Client: The target is the sulfur carrier protein ThiS from Actinomycetota: MQVTVNGEPLEVGDPTTVTDLLEHLELSGRWVLVERNGEPVLRADLATTNLADGDRLELVRAVAGG

The starting design is an antibody Fv: VH: QVQLQESGPGLVKPSETLSLTCTVSGGSISSGRIVLGWIRQPPGKGLEWIGSIILSGMKLYNPSLKSRVTISVDTSKNQFSLKMNSMTAADTAVYYCARGPRVPAWDDDGDVDLEDYYWGQGTLVTVSS VL: QSALTQPPSVSGAPGQRVAISCTGSSANIGDSIDVHWYQQLPRTAPKLLIYGNSKRFSGVPDRFSGSQSGTSASLVITGLQPEDEADYFCQSLDIDLLMWVFGTGTKVTVL

Predicted starting complex, target first:
Amino acid sequence: MQVTVNGEPLEVGDPTTVTDLLEHLELSGRWVLVERNGEPVLRADLATTNLADGDRLELVRAVAGG
Amino acid sequence: QVQLQESGPGLVKPSETLSLTCTVSGGSISSGRIVLGWIRQPPGKGLEWIGSIILSGMKLYNPSLKSRVTISVDTSKNQFSLKMNSMTAADTAVYYCARGPRVPAWDDDGDVDLEDYYWGQGTLVTVSS
Amino acid sequence: QSALTQPPSVSGAPGQRVAISCTGSSANIGDSIDVHWYQQLPRTAPKLLIYGNSKRFSGVPDRFSGSQSGTSASLVITGLQPEDEADYFCQSLDIDLLMWVFGTGTKVTVL
């Protein structure tokens, strides 16, 4: 299936969780702020949120200023 | 040079709605990856985060305020705003708008576009009958 | 309210070292979560001082340093100067609540 990560298309397997995506991108050692389709993904939901074809994700580092 | 300036009423009656606007100059709020936020500080007290918006559309709000707060962006005016309903005396504070960088998660250099870290001067909002 | 705990005040003579603690929990400090520090001079807006635990913002003298260990962070000012008299706030993200939290604030007094 295809998702968009920070504006770039990415092919991922089915099923893939947000945690799996972060691990694939080598981000698992750092907290990142995850938006999926305009909504935040809470820490408690990362491992149980399955990606769907056409999902839009923004992965950002939480930096100062709010 | 990026600058932020808060504007709006300095006095609000109890139970009414506060509307504040932050005007950004010297840089676009729609260009690149930035975070826009509102913070307040009651006189002589600490800082309290109200909420933020990332220009991908995601909004985060302080859970204690979420039910009465809305943050919005007007890119055509290079402005973003705060509405807070049901104001009380406890909401008397200096209100700051702020802008910070949003960094893609995989950028490990830690280098941040330092031009994007700015706060407004703050505007005092007094809630009084 | 969620707040990071800081001492209310610290003081030192010019040239001395002062340290400001910022104590939180695993949900806001010490789980790969960065701590940021702000300086607020009297009657002014806060200004970013330290970001990413230890990186100095542009124009910040090297006498300011930050560190993080466990569920605490520390801001250290060496060679204390009269212009360092200000309020200092730490900040981090609470990853369980997805909210930014500030510390309670510390007033630094230069004697």

How does it sit?

Consultant: Numbering each chain sequentially, heavy-chain CDR-H3 runs along the target strand from Glu58 to Val63, pairing backbones through Val103 and Ala105. CDR-H2 meets target Glu35 and Pro40, light-chain CDR-L3 covers target Trp31, and the target's tail reaches between the two chains. All structures and outcomes here are computed predictions, untested by experiment.

Client: What happens with heavy-chain M58E and light-chain L98A?

Consultant: The mutant is a poorer predicted binder. Heavy-chain Met58 lies against target Glu35, Glu39 and Pro40, and light-chain Leu98 against target Trp31, Pro40 and Leu42. The mutant cannot be placed reliably, but an acid beside two glutamates and a shortened hydrophobic side chain are both plausible liabilities.

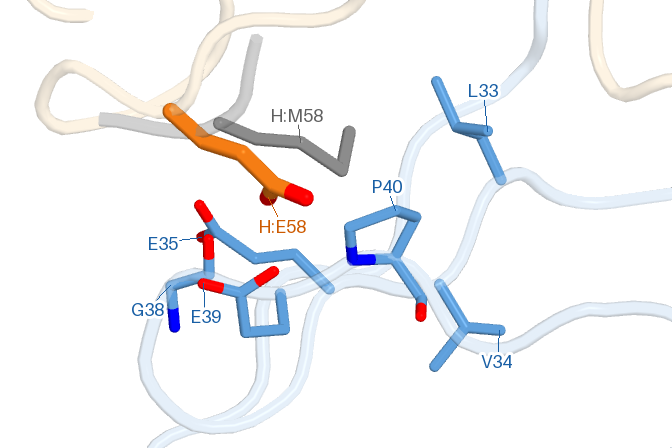
Heavy-chain M58E, overlaid on the earlier pose near target Glu35, Glu39 and Pro40, with the old side chain gray, the new one orange and target residues blue. These views use one predicted model apiece and draw its polar contacts as dashes; the text follows the consensus of the predictions, so the two can differ.

Client: And heavy-chain V35L with V112M?

Consultant: Predicted affinity is about the same. Heavy-chain position 35 only grazes target Gly66 either way, while Met112 trades valine's contact with target Val63 for a faint one with Ala64. The working design stays.

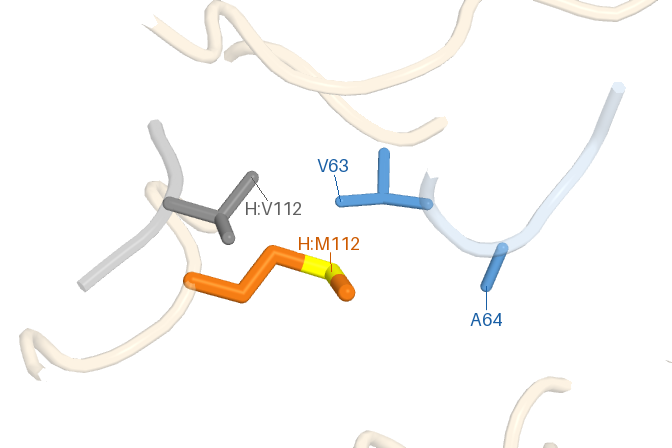
Heavy-chain V112M beside target Val63 and Ala64.

Client: What about heavy-chain P104S and D107F with light-chain S32A?

Consultant: They make little predicted difference and are not kept. Heavy-chain Ser104 adds a hydrogen bond to target Asn6, and Phe107 retains the backbone bond to target Arg61. Light-chain Ala32 loses serine's bond to target Gly29 but bonds to the Trp31 backbone.

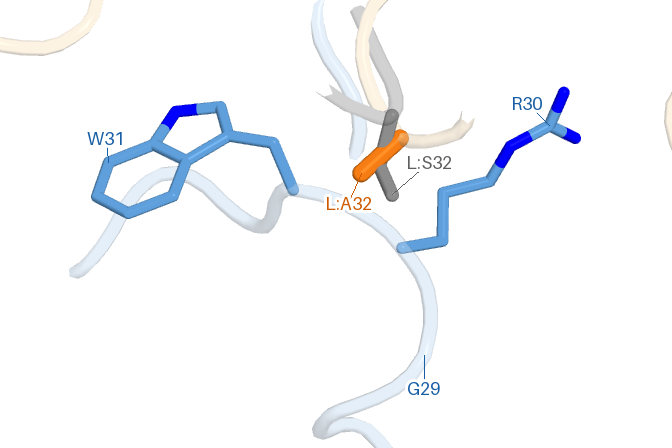
Light-chain S32A beside target Gly29, Arg30 and Trp31.

Client: Suppose heavy-chain P104S comes with I54F.

Consultant: That is a better predicted binder and becomes the working design. In CDR-H2, Phe54 rests against target Leu33, which isoleucine hardly reaches. Heavy-chain Ser104, like proline, only skims the target here. The larger hydrophobic contact is a reasonable explanation, though neither substitution appears alone.

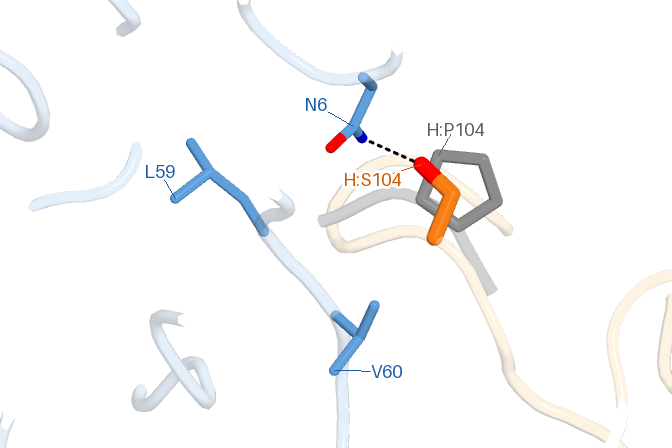
Heavy-chain P104S near target Asn6, Leu59 and Val60.

Client: How do heavy-chain S56R, V103L, W106P and D107L fare?

Consultant: They are expected to hurt and are dropped. Heavy-chain Trp106 covers target Val5, Asn6, Leu25 and Leu27, whereas Pro106 and Leu107 make no lasting contact. Leu103 keeps its backbone pairing. Arg56 exchanges a hydrogen bond to target Glu35 for a salt bridge to Glu58, which heavy-chain Arg102 loses. Uncovering the hydrophobic patch may be the main cost.

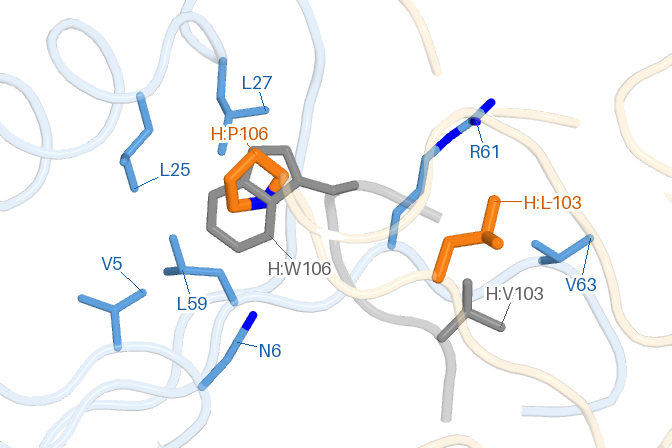
Heavy-chain W106P and V103L with target Val5, Leu25, Leu27, Arg61 and Val63.

Client: What of heavy-chain A98S, P101K, R102K and D109Y?

Consultant: Predicted affinity hardly moves, so none is kept. Lys102 preserves arginine's salt bridge to target Glu58, suggesting either positive side chain serves. Ser98 bonds to the target Gly65 backbone, Lys101 loosens contact with target Val63, and Tyr109 leans on target Arg61 in place of a salt bridge.

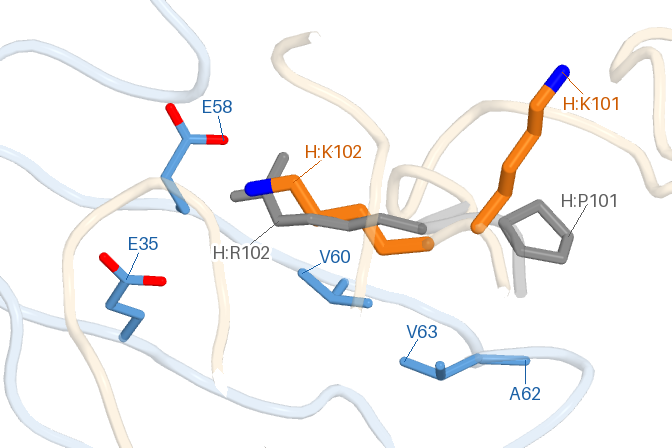
Heavy-chain R102K and P101K near target Glu58, Val60 and Val63.

Client: And heavy-chain V35S, S56N, A98L and W106Y?

Consultant: Predicted affinity is lower, and the working design stands. Tyr106 retains only target Leu27 from tryptophan's patch, Asn56 loses the bond to target Glu35, and heavy-chain Phe54 leaves target Leu33. New contacts from Ser35 and Leu98 to the target's terminal glycines apparently don't compensate.

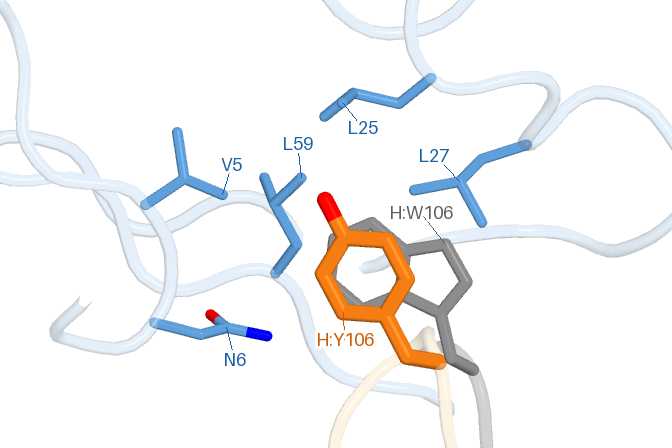
Heavy-chain W106Y by target Val5, Asn6, Leu25 and Leu27.

Client: What about light-chain I95L and L98V?

Consultant: The pair is expected to hurt and is set aside. Leu95 meets target Trp31 and Arg43 just as isoleucine does. Val98 keeps target Leu42 but loses Trp31 and Leu33. As with alanine earlier, a shorter side chain may underfill this hydrophobic spot.

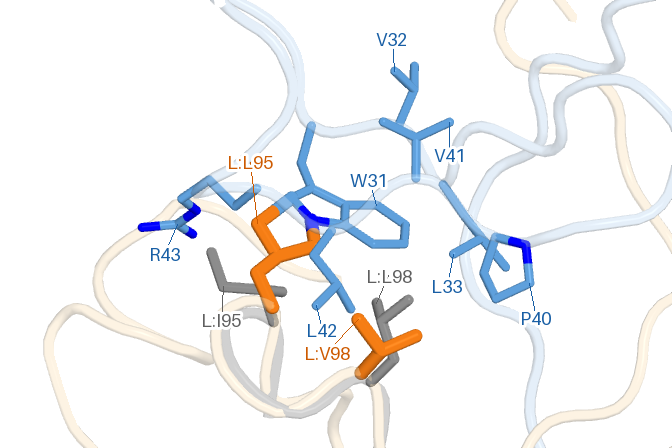
Light-chain L98V and I95L with target Trp31, Leu33, Leu42 and Arg43.

Client: How about heavy-chain D107F and D109L with light-chain F57L?

Consultant: Predicted affinity is higher, and all three enter the working design. Heavy-chain Leu109 gives up a salt bridge to lie against target Arg61 and Val63; arginine's long stem can suit a hydrophobic neighbor. Phe107 makes only faint contact, and light-chain position 57 none before or after. Nearby, heavy-chain Pro101 gains a backbone bond to target Val63 and Asp108 a salt bridge to target Arg30, so the loop may be seated better overall.

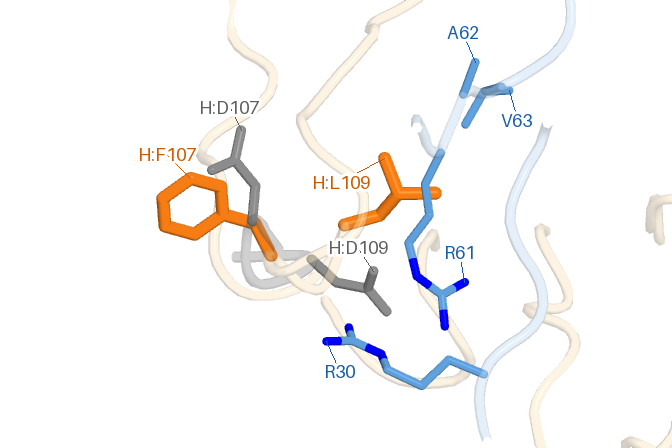
Heavy-chain D109L and D107F near target Arg30, Arg61 and Val63.

Client: What do heavy-chain G37W and L109G do?

Consultant: They give a poorer predicted binder and are discarded. Trp37 reaches target Gly65 more fully than glycine does, but Gly109 has no side chain to cover target Arg61 and Val63. Heavy-chain Pro101 also loses its hold on Val63, perhaps because the loop is less supported.

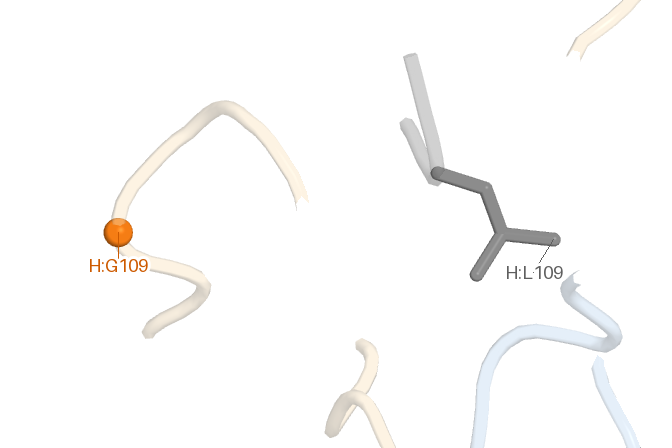
Heavy-chain L109G, with the old binder overlaid on the new pose.

Client: And heavy-chain L36D, L60I and V103S?

Consultant: Predicted affinity is far lower, so the working design stays. The binder shifts, and none of the new residues holds the target. Leu60's contacts with target Leu33 and Pro40 go, as does Val103's backbone pairing with target Arg61. Leu36 scarcely meets the target, so aspartate there might act by disturbing the antibody's own packing.

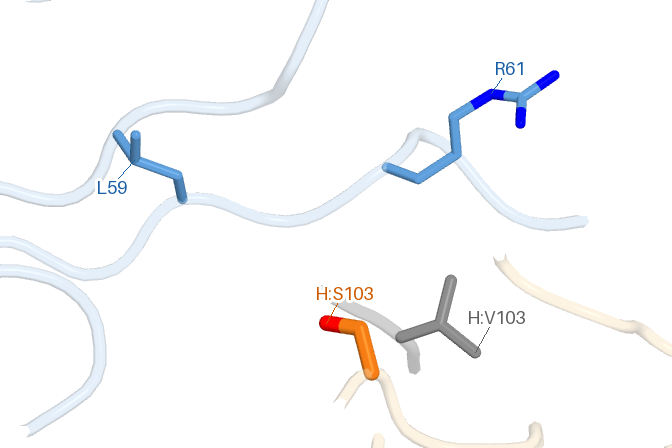
Heavy-chain V103S near target Leu59 and Arg61.

Client: What about heavy-chain M58L, A98V and F107Y?

Consultant: This mutant is a poorer predicted binder and is not adopted. The local contacts don't explain it: Leu58 adds target Glu39, Val98 presses closer to target Gly65, and Tyr107 gains a backbone bond to target Arg61. The cost may lie elsewhere, as heavy-chain Pro101 and Trp106 lose their bonds to target Val63 and Leu25.

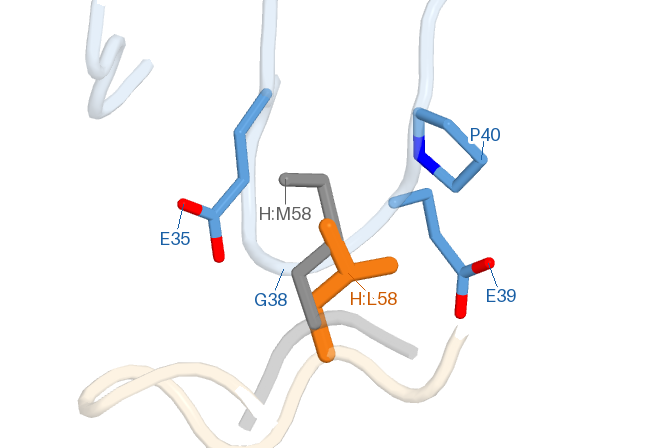
Heavy-chain M58L beside target Glu35, Glu39 and Pro40.

Client: How do heavy-chain R99A and F107I compare?

Consultant: Predicted affinity is essentially unchanged, and neither is carried forward. Position 99 has no stable target contact either way, and Ile107 brushes target Arg30 and Arg61 as phenylalanine does. The ring seems dispensable.

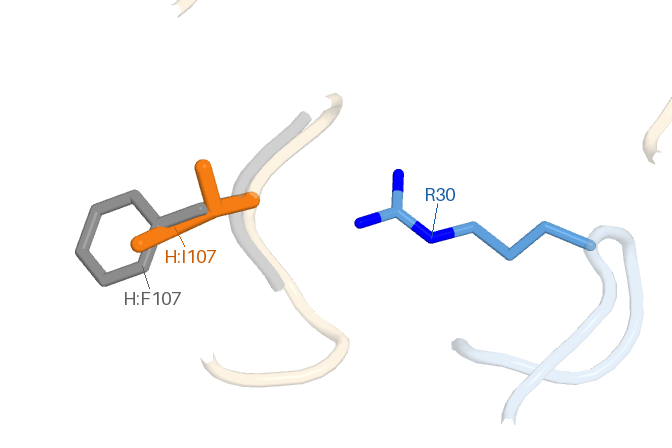
Heavy-chain F107I near target Arg30.

Client: And heavy-chain F107W and D108Y with light-chain D34I?

Consultant: They are expected to hurt greatly and are rejected. Salt bridges vanish from heavy-chain Asp108 to target Arg30 and from light-chain Asp34 to target Arg61. Their replacements hardly reach the target, and heavy-chain Trp107 has no lasting contact. Leaving those arginines without acidic partners probably contributes.

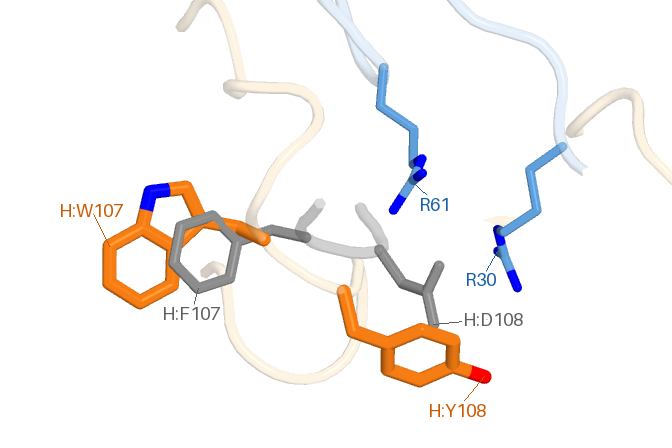
Heavy-chain F107W and D108Y near target Arg30 and Arg61.

Client: What happens with heavy-chain A98T and R99N?

Consultant: Predicted affinity is lower, so both are dropped. Thr98 loses alanine's slight contact with target Gly65, and position 99 still touches nothing consistently. Heavy-chain Pro101 lets go of target Val63, suggesting an indirect effect from the base of CDR-H3.

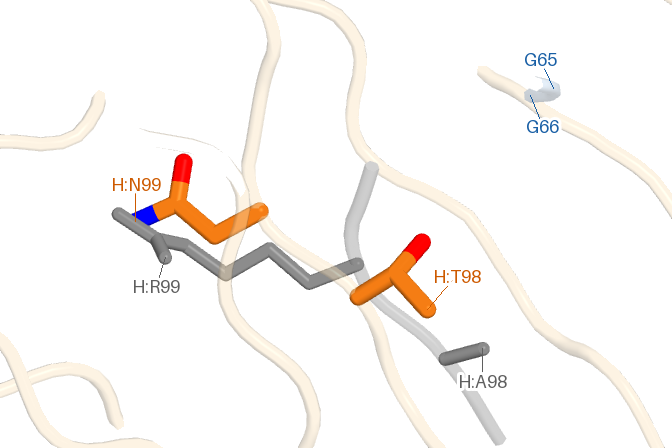
Heavy-chain A98T and R99N near target Gly65 and Gly66.

Client: What about heavy-chain K59T and L109F with light-chain S32A and I95L?

Consultant: This is a better predicted binder and becomes the working design. Heavy-chain Phe109 keeps target Arg61 and Val63 and extends to Trp31 and Ala62, while Thr59 gives up a faint contact with target Pro40. Light-chain Ala32 leaves target Arg30, and Leu95 keeps isoleucine's partners. The ring's wider coverage is a plausible cause, though it isn't isolated.

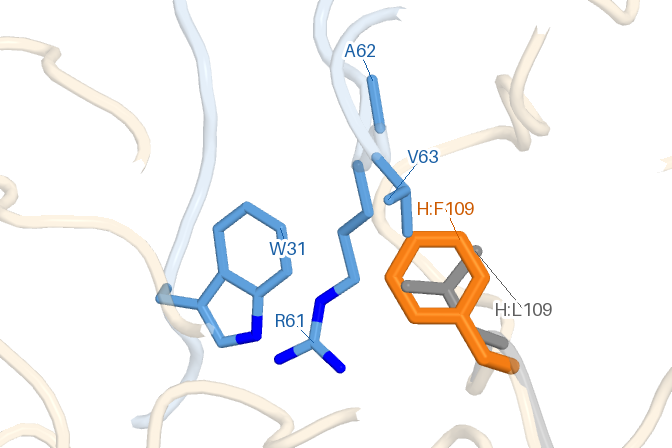
Heavy-chain L109F with target Trp31, Arg61, Ala62 and Val63.

Client: And heavy-chain S52G and D108Y with light-chain D34E?

Consultant: The mutant is a far poorer predicted binder, with a shifted pose, and is not kept. Heavy-chain Gly52 loses serine's bond to the target Ala64 backbone, and Tyr108 loses the salt bridges to target Arg30 and Arg61. Light-chain Glu34, though still acidic, keeps neither the Arg61 bridge nor the bond to target Trp31, so reach may matter alongside charge.

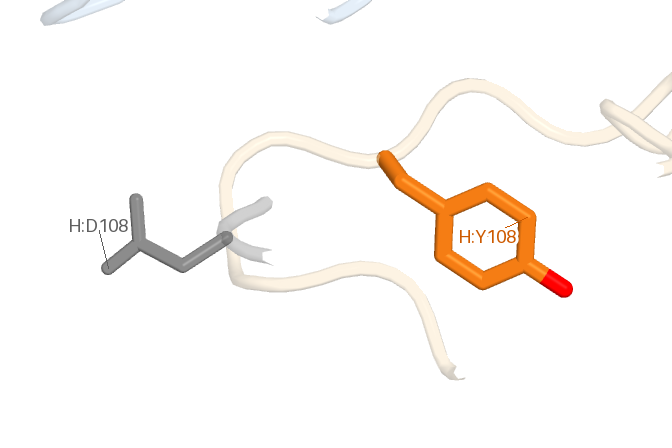
Heavy-chain D108Y, with the old binder overlaid on the new pose.

Client: What of heavy-chain P101M and A105L with light-chain I33L?

Consultant: Predicted affinity is far lower, and the working design stays. Heavy-chain Ala105 nestles among target Leu27, Val32, Leu59 and Val60, with backbone bonds to Arg30 and Leu59. Leu105 merely brushes target Asn6 as the binder shifts, suggesting it is too large. Heavy-chain Met101 keeps only its backbone bond to target Val63, and light-chain Leu33 still meets target Trp31.

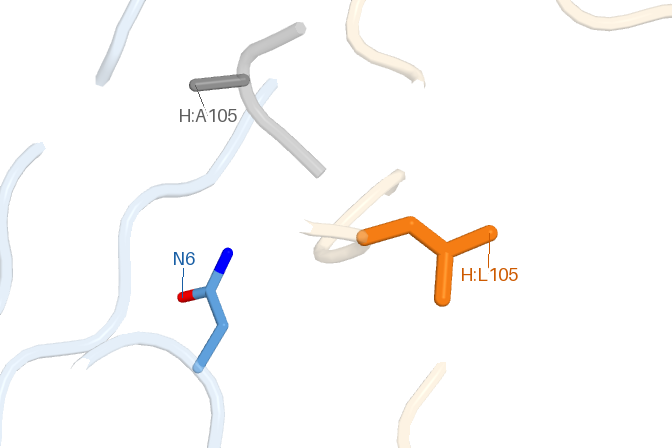
Heavy-chain A105L near target Asn6, with the old binder overlaid on the new pose.

Client: Which design is best overall?

Consultant: The one with heavy-chain I54F, K59T, P104S, D107F and D109F, plus light-chain S32A, F57L and I95L. It is a far better predicted binder than the start, with moderate confidence in its modelled interface.

Its sequence is: VH: QVQLQESGPGLVKPSETLSLTCTVSGGSISSGRIVLGWIRQPPGKGLEWIGSIFLSGMTLYNPSLKSRVTISVDTSKNQFSLKMNSMTAADTAVYYCARGPRVSAWFDFGDVDLEDYYWGQGTLVTVSS VL: QSALTQPPSVSGAPGQRVAISCTGSSANIGDAIDVHWYQQLPRTAPKLLIYGNSKRLSGVPDRFSGSQSGTSASLVITGLQPEDEADYFCQSLDLDLLMWVFGTGTKVTVL

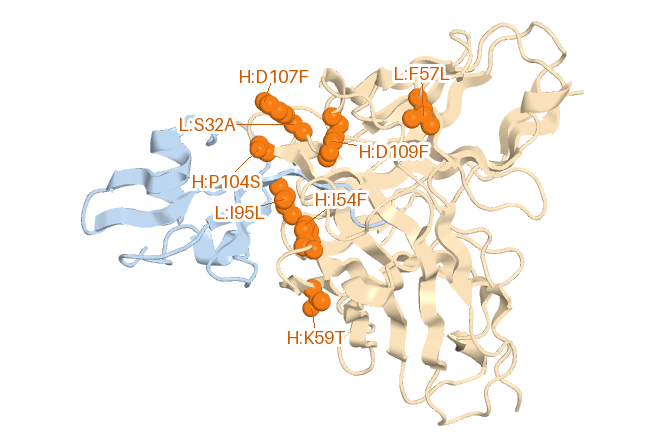
The final complex, with the target pale blue, the binder pale orange and side chains that differ from the start as orange spheres.

Client: So what does this target want?

Consultant: The predictions favor a CDR-H3 that pairs backbones with target Leu59, Arg61 and Val63 through heavy-chain Ala105, Val103 and Pro101. They favor a small residue at 105, tryptophan at 106 over target Leu25 and Leu27, and phenylalanine at 109 across target Trp31 and Val63. Heavy-chain Phe54, Met58 and Leu60 and light-chain Leu98 supply hydrophobic cover around target Leu33, Pro40 and Leu42.

For charge, they favor arginine or lysine at heavy-chain 102 facing target Glu58, and aspartates at heavy-chain 108 and light-chain 34 for target Arg30 and Arg61.

They disfavor replacing those aspartates, enlarging heavy-chain Ala105, shrinking heavy-chain Trp106 or light-chain Leu98, and putting glycine at heavy-chain 109 or an acid at heavy-chain 58. Since every mutant combines substitutions, each preference remains an inference.